Side-chain changes in a minibinder against a DUF899 protein

The target was a DUF899 domain-containing protein from the Terrabacteria group, possibly a single domain of it. Its site was built largely from beta strands, flanked by helices and loops.

The target sequence: MFGPSYDAGCPTCSSSADAVNGVLPHLNARDATMVYVSRAPLEKLLAYKRRMGWSFPWVSSASSEFNFDFSVSRTEEQTREAFKPMIDAGIPPIVDHLASASGTDVVGYLSEGPGFSTFVHDDGAIYHAYSTTARGLEFLMGYYPILDRAPKGRDEADSPFWLRRHDEYAQRAK

The starting binder, 64 residues long: MTDEERVLAMLRAVAALIREESRSVLVVHNSSAARSLLADESGETVEVEIGGDRWVFNDPRYRH

Predicted complex (target, then binder):
């Protein structure tokens, strides 16, 4: 959601955070909790969390070699290698849009790919249980299954260019 | 604060959330490769210590 070169959280990731904001009491009732982890400095994360009105815990992994050892983030060189076919073939307009909206360049944006991982504490150890990435996170976007039952559906054609941070829809050009 | 101190603070915060209230922790993070590295195809159980906490990967009891 919020990489080290970002000025604000990714609009798409921010919309998913809106959709899961407030689920925490229900998860807690079933022996679970949720935390967000991002590479931006903690002060930036906390300022953005206040702007968005979110209640979930958010921790910073800024300047940590740990993230690279667990592949929670890529270096610029690793990003260029992993996405070289896309970079060489031309950057999709949605990627340019989201990078610009986040205040970073395309490589800085692609290096912060989203993930979801689950862990369980048992007998003094933390066990990894599940991980998914990319489209595997669509389940966090609860507005989509709601829109799928609305008369117009998602009404977004190929890409979600309509997605904004929840406080920015009024600022779209008329 | 040094980079190492920031990492250790993050890990302690995550581990503290686990110890205080919840048996399960769900993490939204920025890793596009986490699936391939955390879900090792070899199936070998791996135990590592990070920030004074014991972490276990690929244990059949909890692996999806």
């Amino acid at each position: 959601m919020f990489g080290p070169s970002y000025d604000a959280g990714c609009p798409t990731c921010s919309s998913s955070a809106d959709a899961v904001n407030g689920v925490l009491p229900h998860l807690n009732a079933r022996d679970a909790t949720m935390v967000y982890v991002s590479r931006a400095p903690l002060e930036k994360l906390l300022a953005y969390k206040r702007r968005m009105g979110w209640s979930f815990p958010w921790v910073s992994s800024a300047s940590s070699e740990f993230n690279f050892d667990f592949s929670v983030s890529r270096t610029e060189e690793q990003t260029r290698e992993a996405f070289k076919p896309m970079i060489d073939a031309g950057i999709p307009p949605i990627v340019d849009h989201l990078a610009s909206a986040s205040g970073t360049d395309v490589v800085g944006y692609l290096s912060e790919g989203p993930g979801f991982s689950t862990f369980v504490h048992d007998d003094g150890a933390i066990y990894h249980a599940y991980s998914t990435t990319a489209r595997g996170l669509e389940f966090l976007m609860g507005y989509y299954p709601i829109l799928d039952r609305a008369p117009k559906g998602r009404d977004e054609a190929d890409s979600p260019f309509w997605l904004r941070r929840h406080d920015e829809y009024a600022q779209r050009a008329k | 604060m040094t980079d190492e101190e920031r990492v250790l603070a993050m890990l302690r915060a995550v581990a503290a959330l686990i110890r205080e209230e919840s048996r399960s922790v769900l993490v939204v993070h920025n890793s596009s490769a986490a699936r391939s590295l955390l879900a090792d195809e070899s199936g070998e159980t791996v135990e590592v210590e990070i920030g004074g906490d014991r972490w276990v990967f690929n244990d059949p009891r909890y692996r999806h």

All structures and binding changes here came from computational predictions, not measurements. In the starting model, the binder's first and third strands paired with target strands through backbone hydrogen bonds. Each round was compared with the parent sequence, the best binder up to that point.

Round 1 made Ile18Leu in the binder's first helix, where isoleucine rested on target His121 and Ile126. As a result, predicted affinity was neither gained nor lost. Leucine kept both contacts, as might be expected of a similarly sized hydrophobe, and the parent stayed.

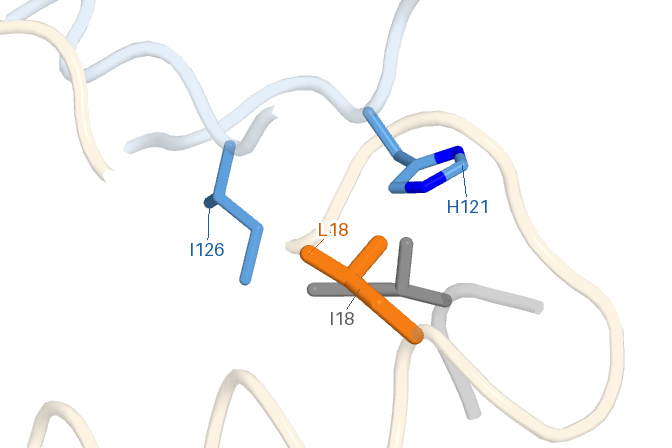
Ile18Leu beside target His121 and Ile126, with the old side chain gray, the new one orange and target residues blue. Dashes in these pictures mark polar contacts in a single prediction; only those that persist from model to model count as bonds in the text.

Round 2 tried Leu26Asp in the first strand. Leucine lay against target Leu27, Met34, Phe116 and Thr118, and its backbone paired with Thr33 and Val35. With aspartate introduced, the binder was predicted to be weaker and could not be placed reliably. Burying a charge among mostly nonpolar side chains was probably costly.

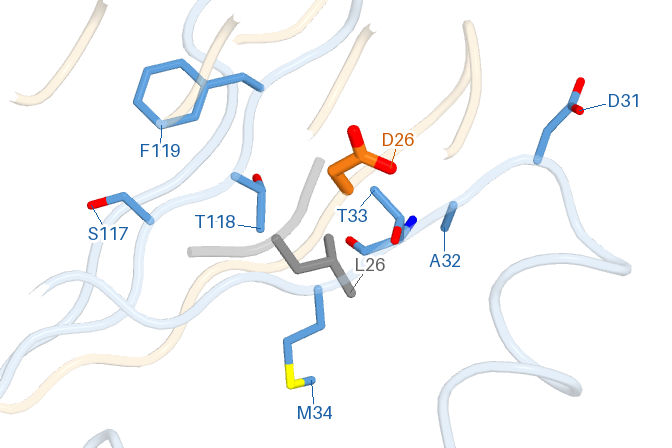
Leu26Asp laid onto the earlier pose, near target Met34, Thr118 and Phe119.

Round 3 tested Glu21Arg at a first-helix position with no lasting target contact. The variant was predicted to preserve affinity. Arginine reached target Thr33 and Pro57, but the binder shifted and its Leu17 left target Val35, so gains and losses may have cancelled. The parent was retained.

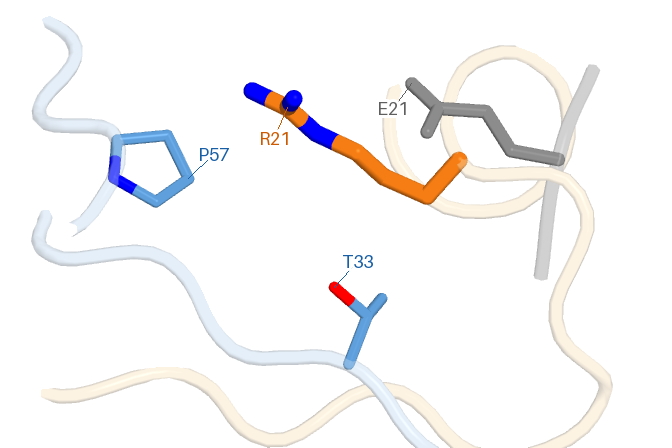
Glu21Arg near target Thr33 and Pro57, with the old binder laid onto the new pose.

Round 4 combined Ala33Ser/Ala39Gly/Tyr62Leu. In the second helix, Ala33 had no stable contact and Ala39 grazed target His128. Tyr62, in the tail, lay on target Val120, Asp122 and Tyr127 and hydrogen-bonded to Asp122. The computed effect on binding was negative. Ser33 gained a backbone hydrogen bond to target Ser131 and Gly39 lost touch, while Leu62 met only target Tyr127 and Ala129. Losing tyrosine's ring and hydroxyl was one plausible cause.

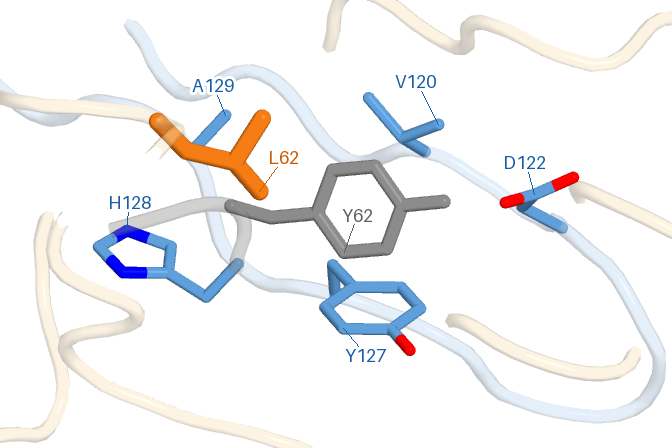
Tyr62Leu among target Val120, Asp122, Tyr127 and Ala129.

Round 5 brought Val7Glu/Ile18Tyr/Arg54Ser. Val7 had no regular partner, Ile18 touched target His121 and Ile126, and third-strand Arg54 lay on target Ala125, pairing its backbone with Ile126. In summary, the prediction was a neutral change, and the parent stayed. Neither Glu7 nor Tyr18 held a contact, but Ser54 kept arginine's, which apparently needed no long side chain.

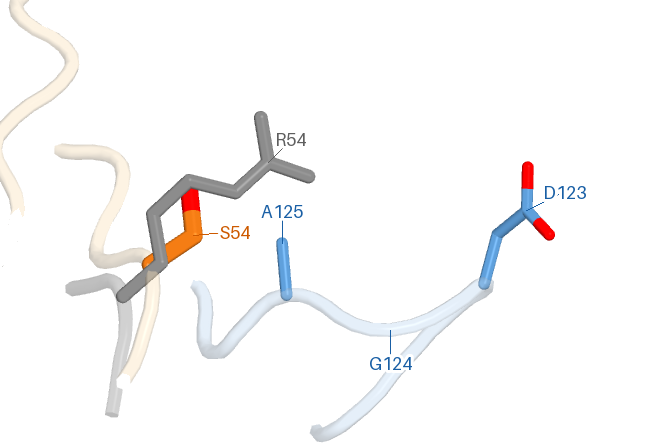
Arg54Ser beside target Asp123, Gly124 and Ala125.

Round 6 made Asn30Asp at the end of the first strand, where asparagine hydrogen-bonded to the backbones of target Met1 and Glu112. Predicted affinity was gained, and this became the parent sequence. The contacts did not explain why: aspartate lost those bonds and sat near the similarly charged Glu112.

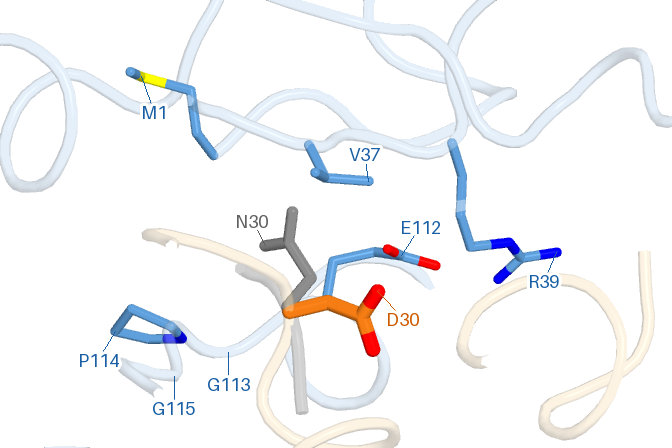
Asn30Asp near target Met1, Arg39 and Glu112.

Round 7 tried Val27Leu/Ala34Glu/Arg61Ser. First-strand Val27 nestled against target Val35, Val37 and Phe119, Ala34 skimmed the surface around target Ser131, and Arg61 hydrogen-bonded to target Tyr127. Once these were introduced, the modelled binder became weaker. The pose moved, Leu27 kept only its backbone pairing with target Ser117, Glu34 remained marginal and Ser61 lost contact. Valine's compact, strand-favoring shape may have fitted better, though no substitution was tested alone.

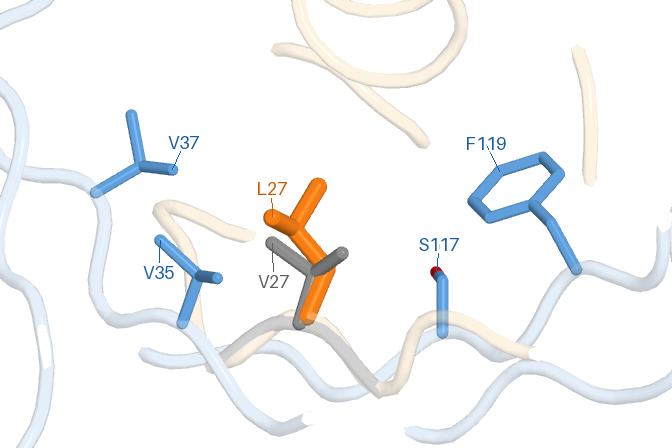
Val27Leu among target Val35, Val37, Ser117 and Phe119.

Round 8 changed the second helix with Ala34Ser/Ser36Ala/Ala39Met. Of the old residues, only Ala34 brushed the target. The variant was predicted to lower affinity sharply, and no dependable pose emerged. Such faint original contacts offered no explanation.

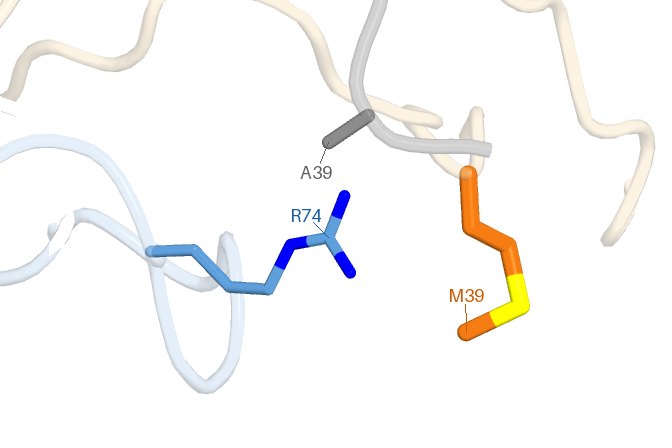
Ala39Met laid onto the earlier pose, near target Arg74.

Round 9 paired Arg6Tyr/Arg23Pro. First-helix Arg6 pressed against another positive charge, target Arg39. Arg23, in a loop, contacted target Asp31 and His121 and formed a salt bridge with Asp122. The predicted effect was positive, and both substitutions were carried forward. Tyr6 lay across target Val37, Ser38, Arg39 and Ser61 and hydrogen-bonded to the Val37 backbone, while binder Asp3 and Asp30 now formed salt bridges with Arg39. Pro23 lost its salt bridge but still met Asp31 and His121. Relieved repulsion and a stiffer loop could each have helped.

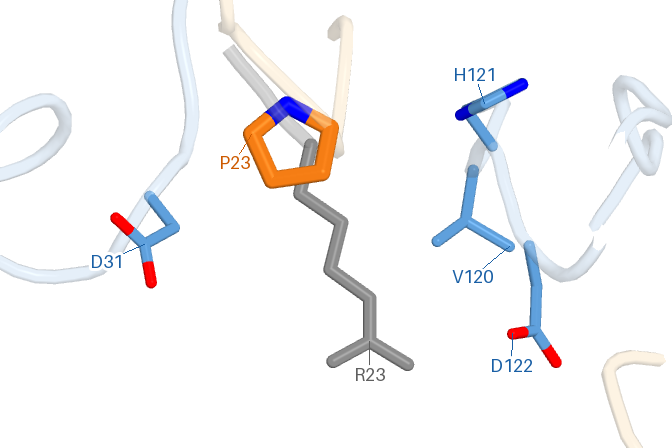
Arg23Pro beside target Asp31, His121 and Asp122.

Round 10 tested Glu4Asp at a first-helix position without a persistent contact. The computed result was a neutral change, leaving the parent in place. Aspartate found no partner either, so shortening the acid probably mattered little.

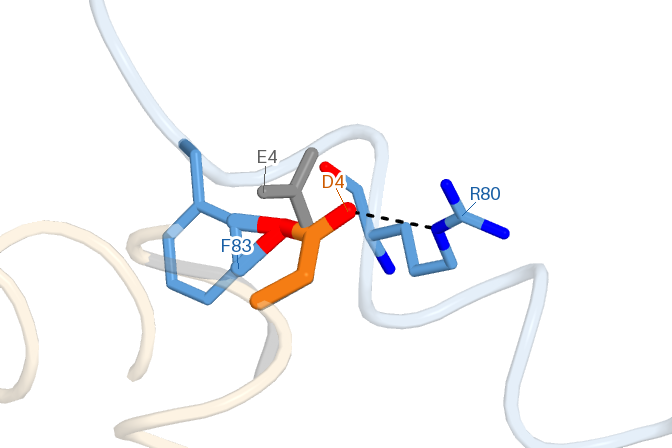
Glu4Asp near target Arg80 and Phe83, with the old binder laid onto the new pose.

Round 11 introduced Leu26Tyr/Leu37Ala. Leu26 sat among target Leu27, Met34, Phe116 and Thr118, and second-helix Leu37 touched target His128. As a result of the pair, predicted affinity was lost. Tyr26 left those neighbors for target Thr33, its backbone now bonding to Phe119, and Ala37 lost contact. Together with round 2, this suggested that position 26 suited a medium-sized hydrophobe, although Leu37Ala may have shared the blame.

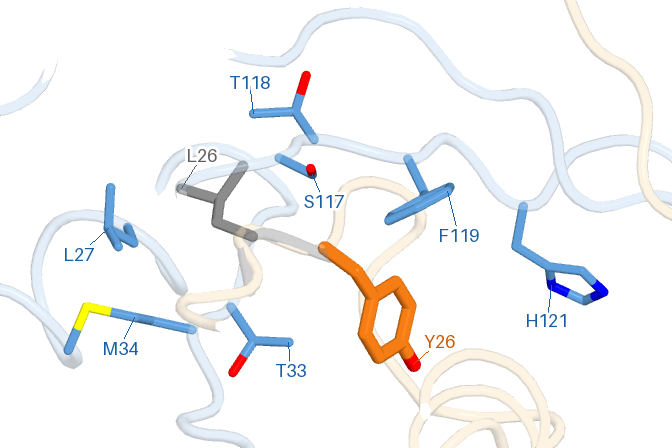
Leu26Tyr near target Leu27, Thr33, Met34 and Phe119.

Round 12 made Arg54Leu/Asp59Asn. Arg54 contacted target Ala125 and Ile126 and hydrogen-bonded to the Asp123 backbone, while Asp59 rested on target Tyr127. The binder was predicted to become neither tighter nor weaker, and the parent stayed. Leu54 dropped only the Asp123 bond and Asn59 kept its contact, suggesting that neither charge was essential.

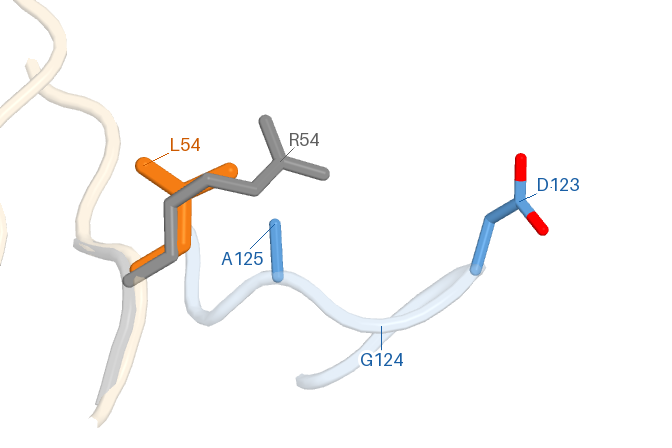
Arg54Leu beside target Asp123, Gly124 and Ala125.

Round 13 tried Tyr6Arg/Asp30Ala. Tyr6 covered the patch around target Arg39, and Asp30 formed a salt bridge with that same arginine. The variant was computed to be strongly affinity-lowering. The binder shifted: Arg6 moved to target Asp69, Ala30 went to target Phe70, Gly115 and Phe116, and binder Asp3 also lost its bridge to Arg39. Restoring a positive charge while removing an acid probably dismantled this cluster.

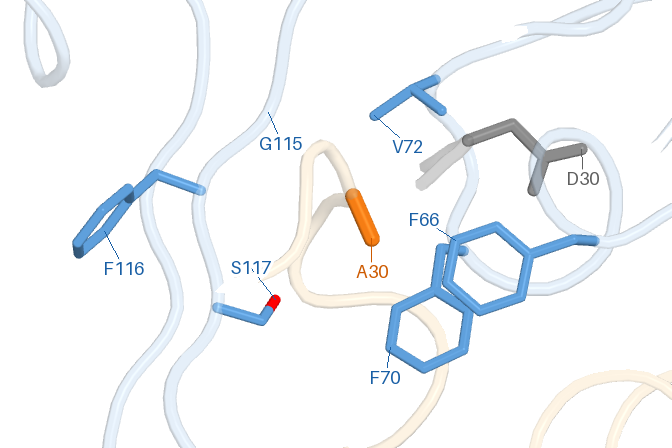
Asp30Ala near target Phe70, Gly115 and Phe116, with the old binder laid onto the new pose.

Round 14 tested Val56Tyr in the third strand, where valine touched target Tyr127 and paired its backbone with Ile126 and His128. The modelled effect on binding was negative. Tyrosine kept all of this and added target Ala125, so the contacts did not account for the decline.

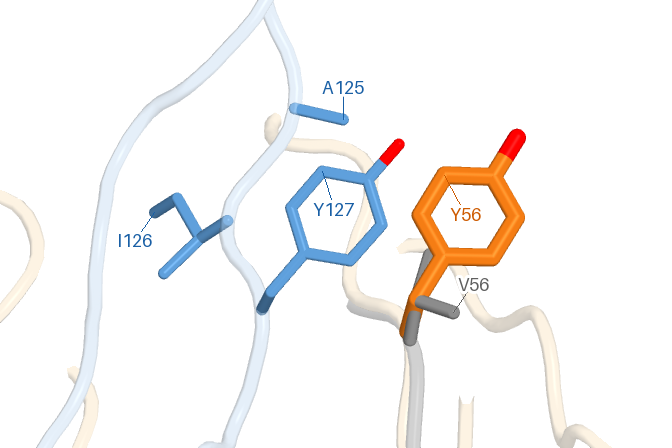
Val56Tyr beside target Ala125, Ile126 and Tyr127.

Round 15 combined Ala9Ile/Ser24Ile/Ser31Gly. First-helix Ala9 touched target Ser61. First-strand Ser24 lay on target Ala32 and paired with Asp31 and Thr33, while second-helix Ser31 met target Gly113 and Thr133. The prediction was an improvement, and all three entered the parent sequence. Ile9 still touched Ser61, Gly31 kept only a backbone bond to Gly113, and Ile24 added packing against Asp31 and Val120. A larger, strand-favoring hydrophobe at 24 was a plausible but untested explanation.

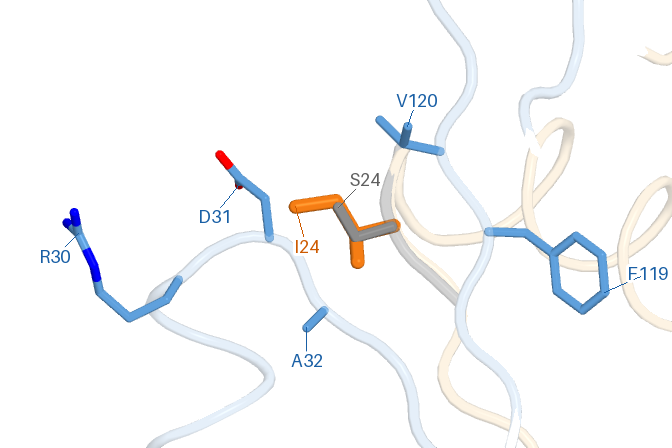
Ser24Ile near target Asp31, Ala32 and Val120, with the old binder laid onto the new pose.

Round 16 made Glu4Asp/Ile9Ala. In this parent, Glu4 formed a salt bridge with target Arg80 and touched Ile87, and Ile9 rested on target Ser61. Predicted affinity was neither gained nor lost, so the parent stayed. Asp4 lost its contacts and Ala9 kept its own, hinting that the previous gain owed more to position 24 or 31 than to 9.

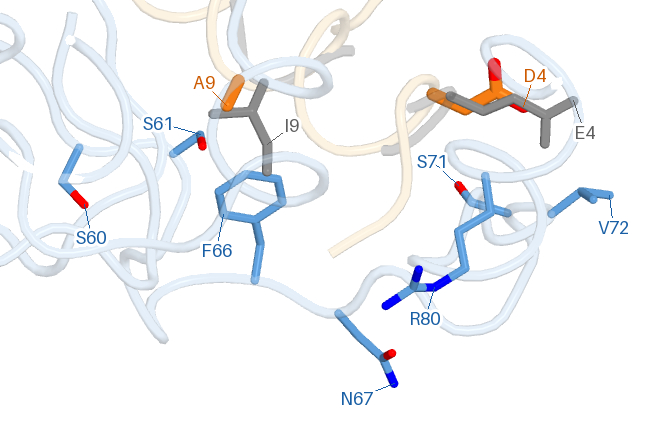
Glu4Asp/Ile9Ala with nearby target residues including Ser61 and Arg80.

The best design came from round 15 and carried Arg6Tyr/Ala9Ile/Arg23Pro/Ser24Ile/Asn30Asp/Ser31Gly. It was predicted to bind far better than the start, with a confidently modelled interface.

Its sequence: MTDEEYVLIMLRAVAALIREESPIVLVVHDGSAARSLLADESGETVEVEIGGDRWVFNDPRYRH

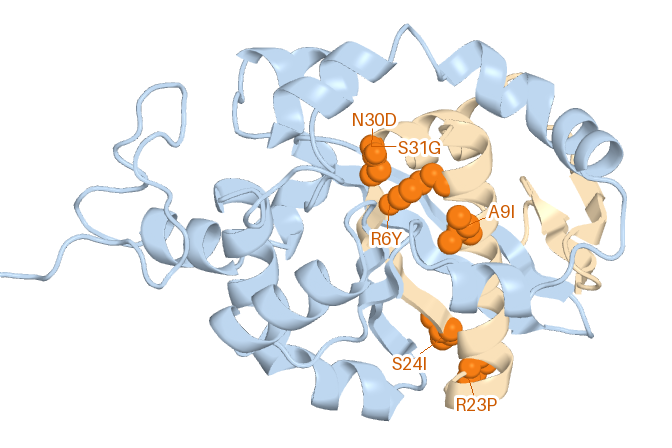
The whole final complex, with the target pale blue, the binder pale orange and side chains that differ from the start as orange spheres.

Overall, the predictions favored backbone pairing along the binder's first and third strands, supported by well-fitted hydrophobes: Ile24 against target Val120, Leu26 against Met34 and Phe116, Val27 against Val35 and Phe119, and Val56 against Tyr127. Around target Arg39 they favored binder Tyr6 with the acids Asp3 and Asp30, and near target Asp122 they favored keeping binder Tyr62. Binder positions 4, 9, 18, 21, 54 and 59 tolerated the changes tried. The predictions argued against aspartate at 26 and tyrosine at 56 and, less directly because other substitutions came along, against tyrosine at 26, leucine at 27 and a positive charge facing target Arg39.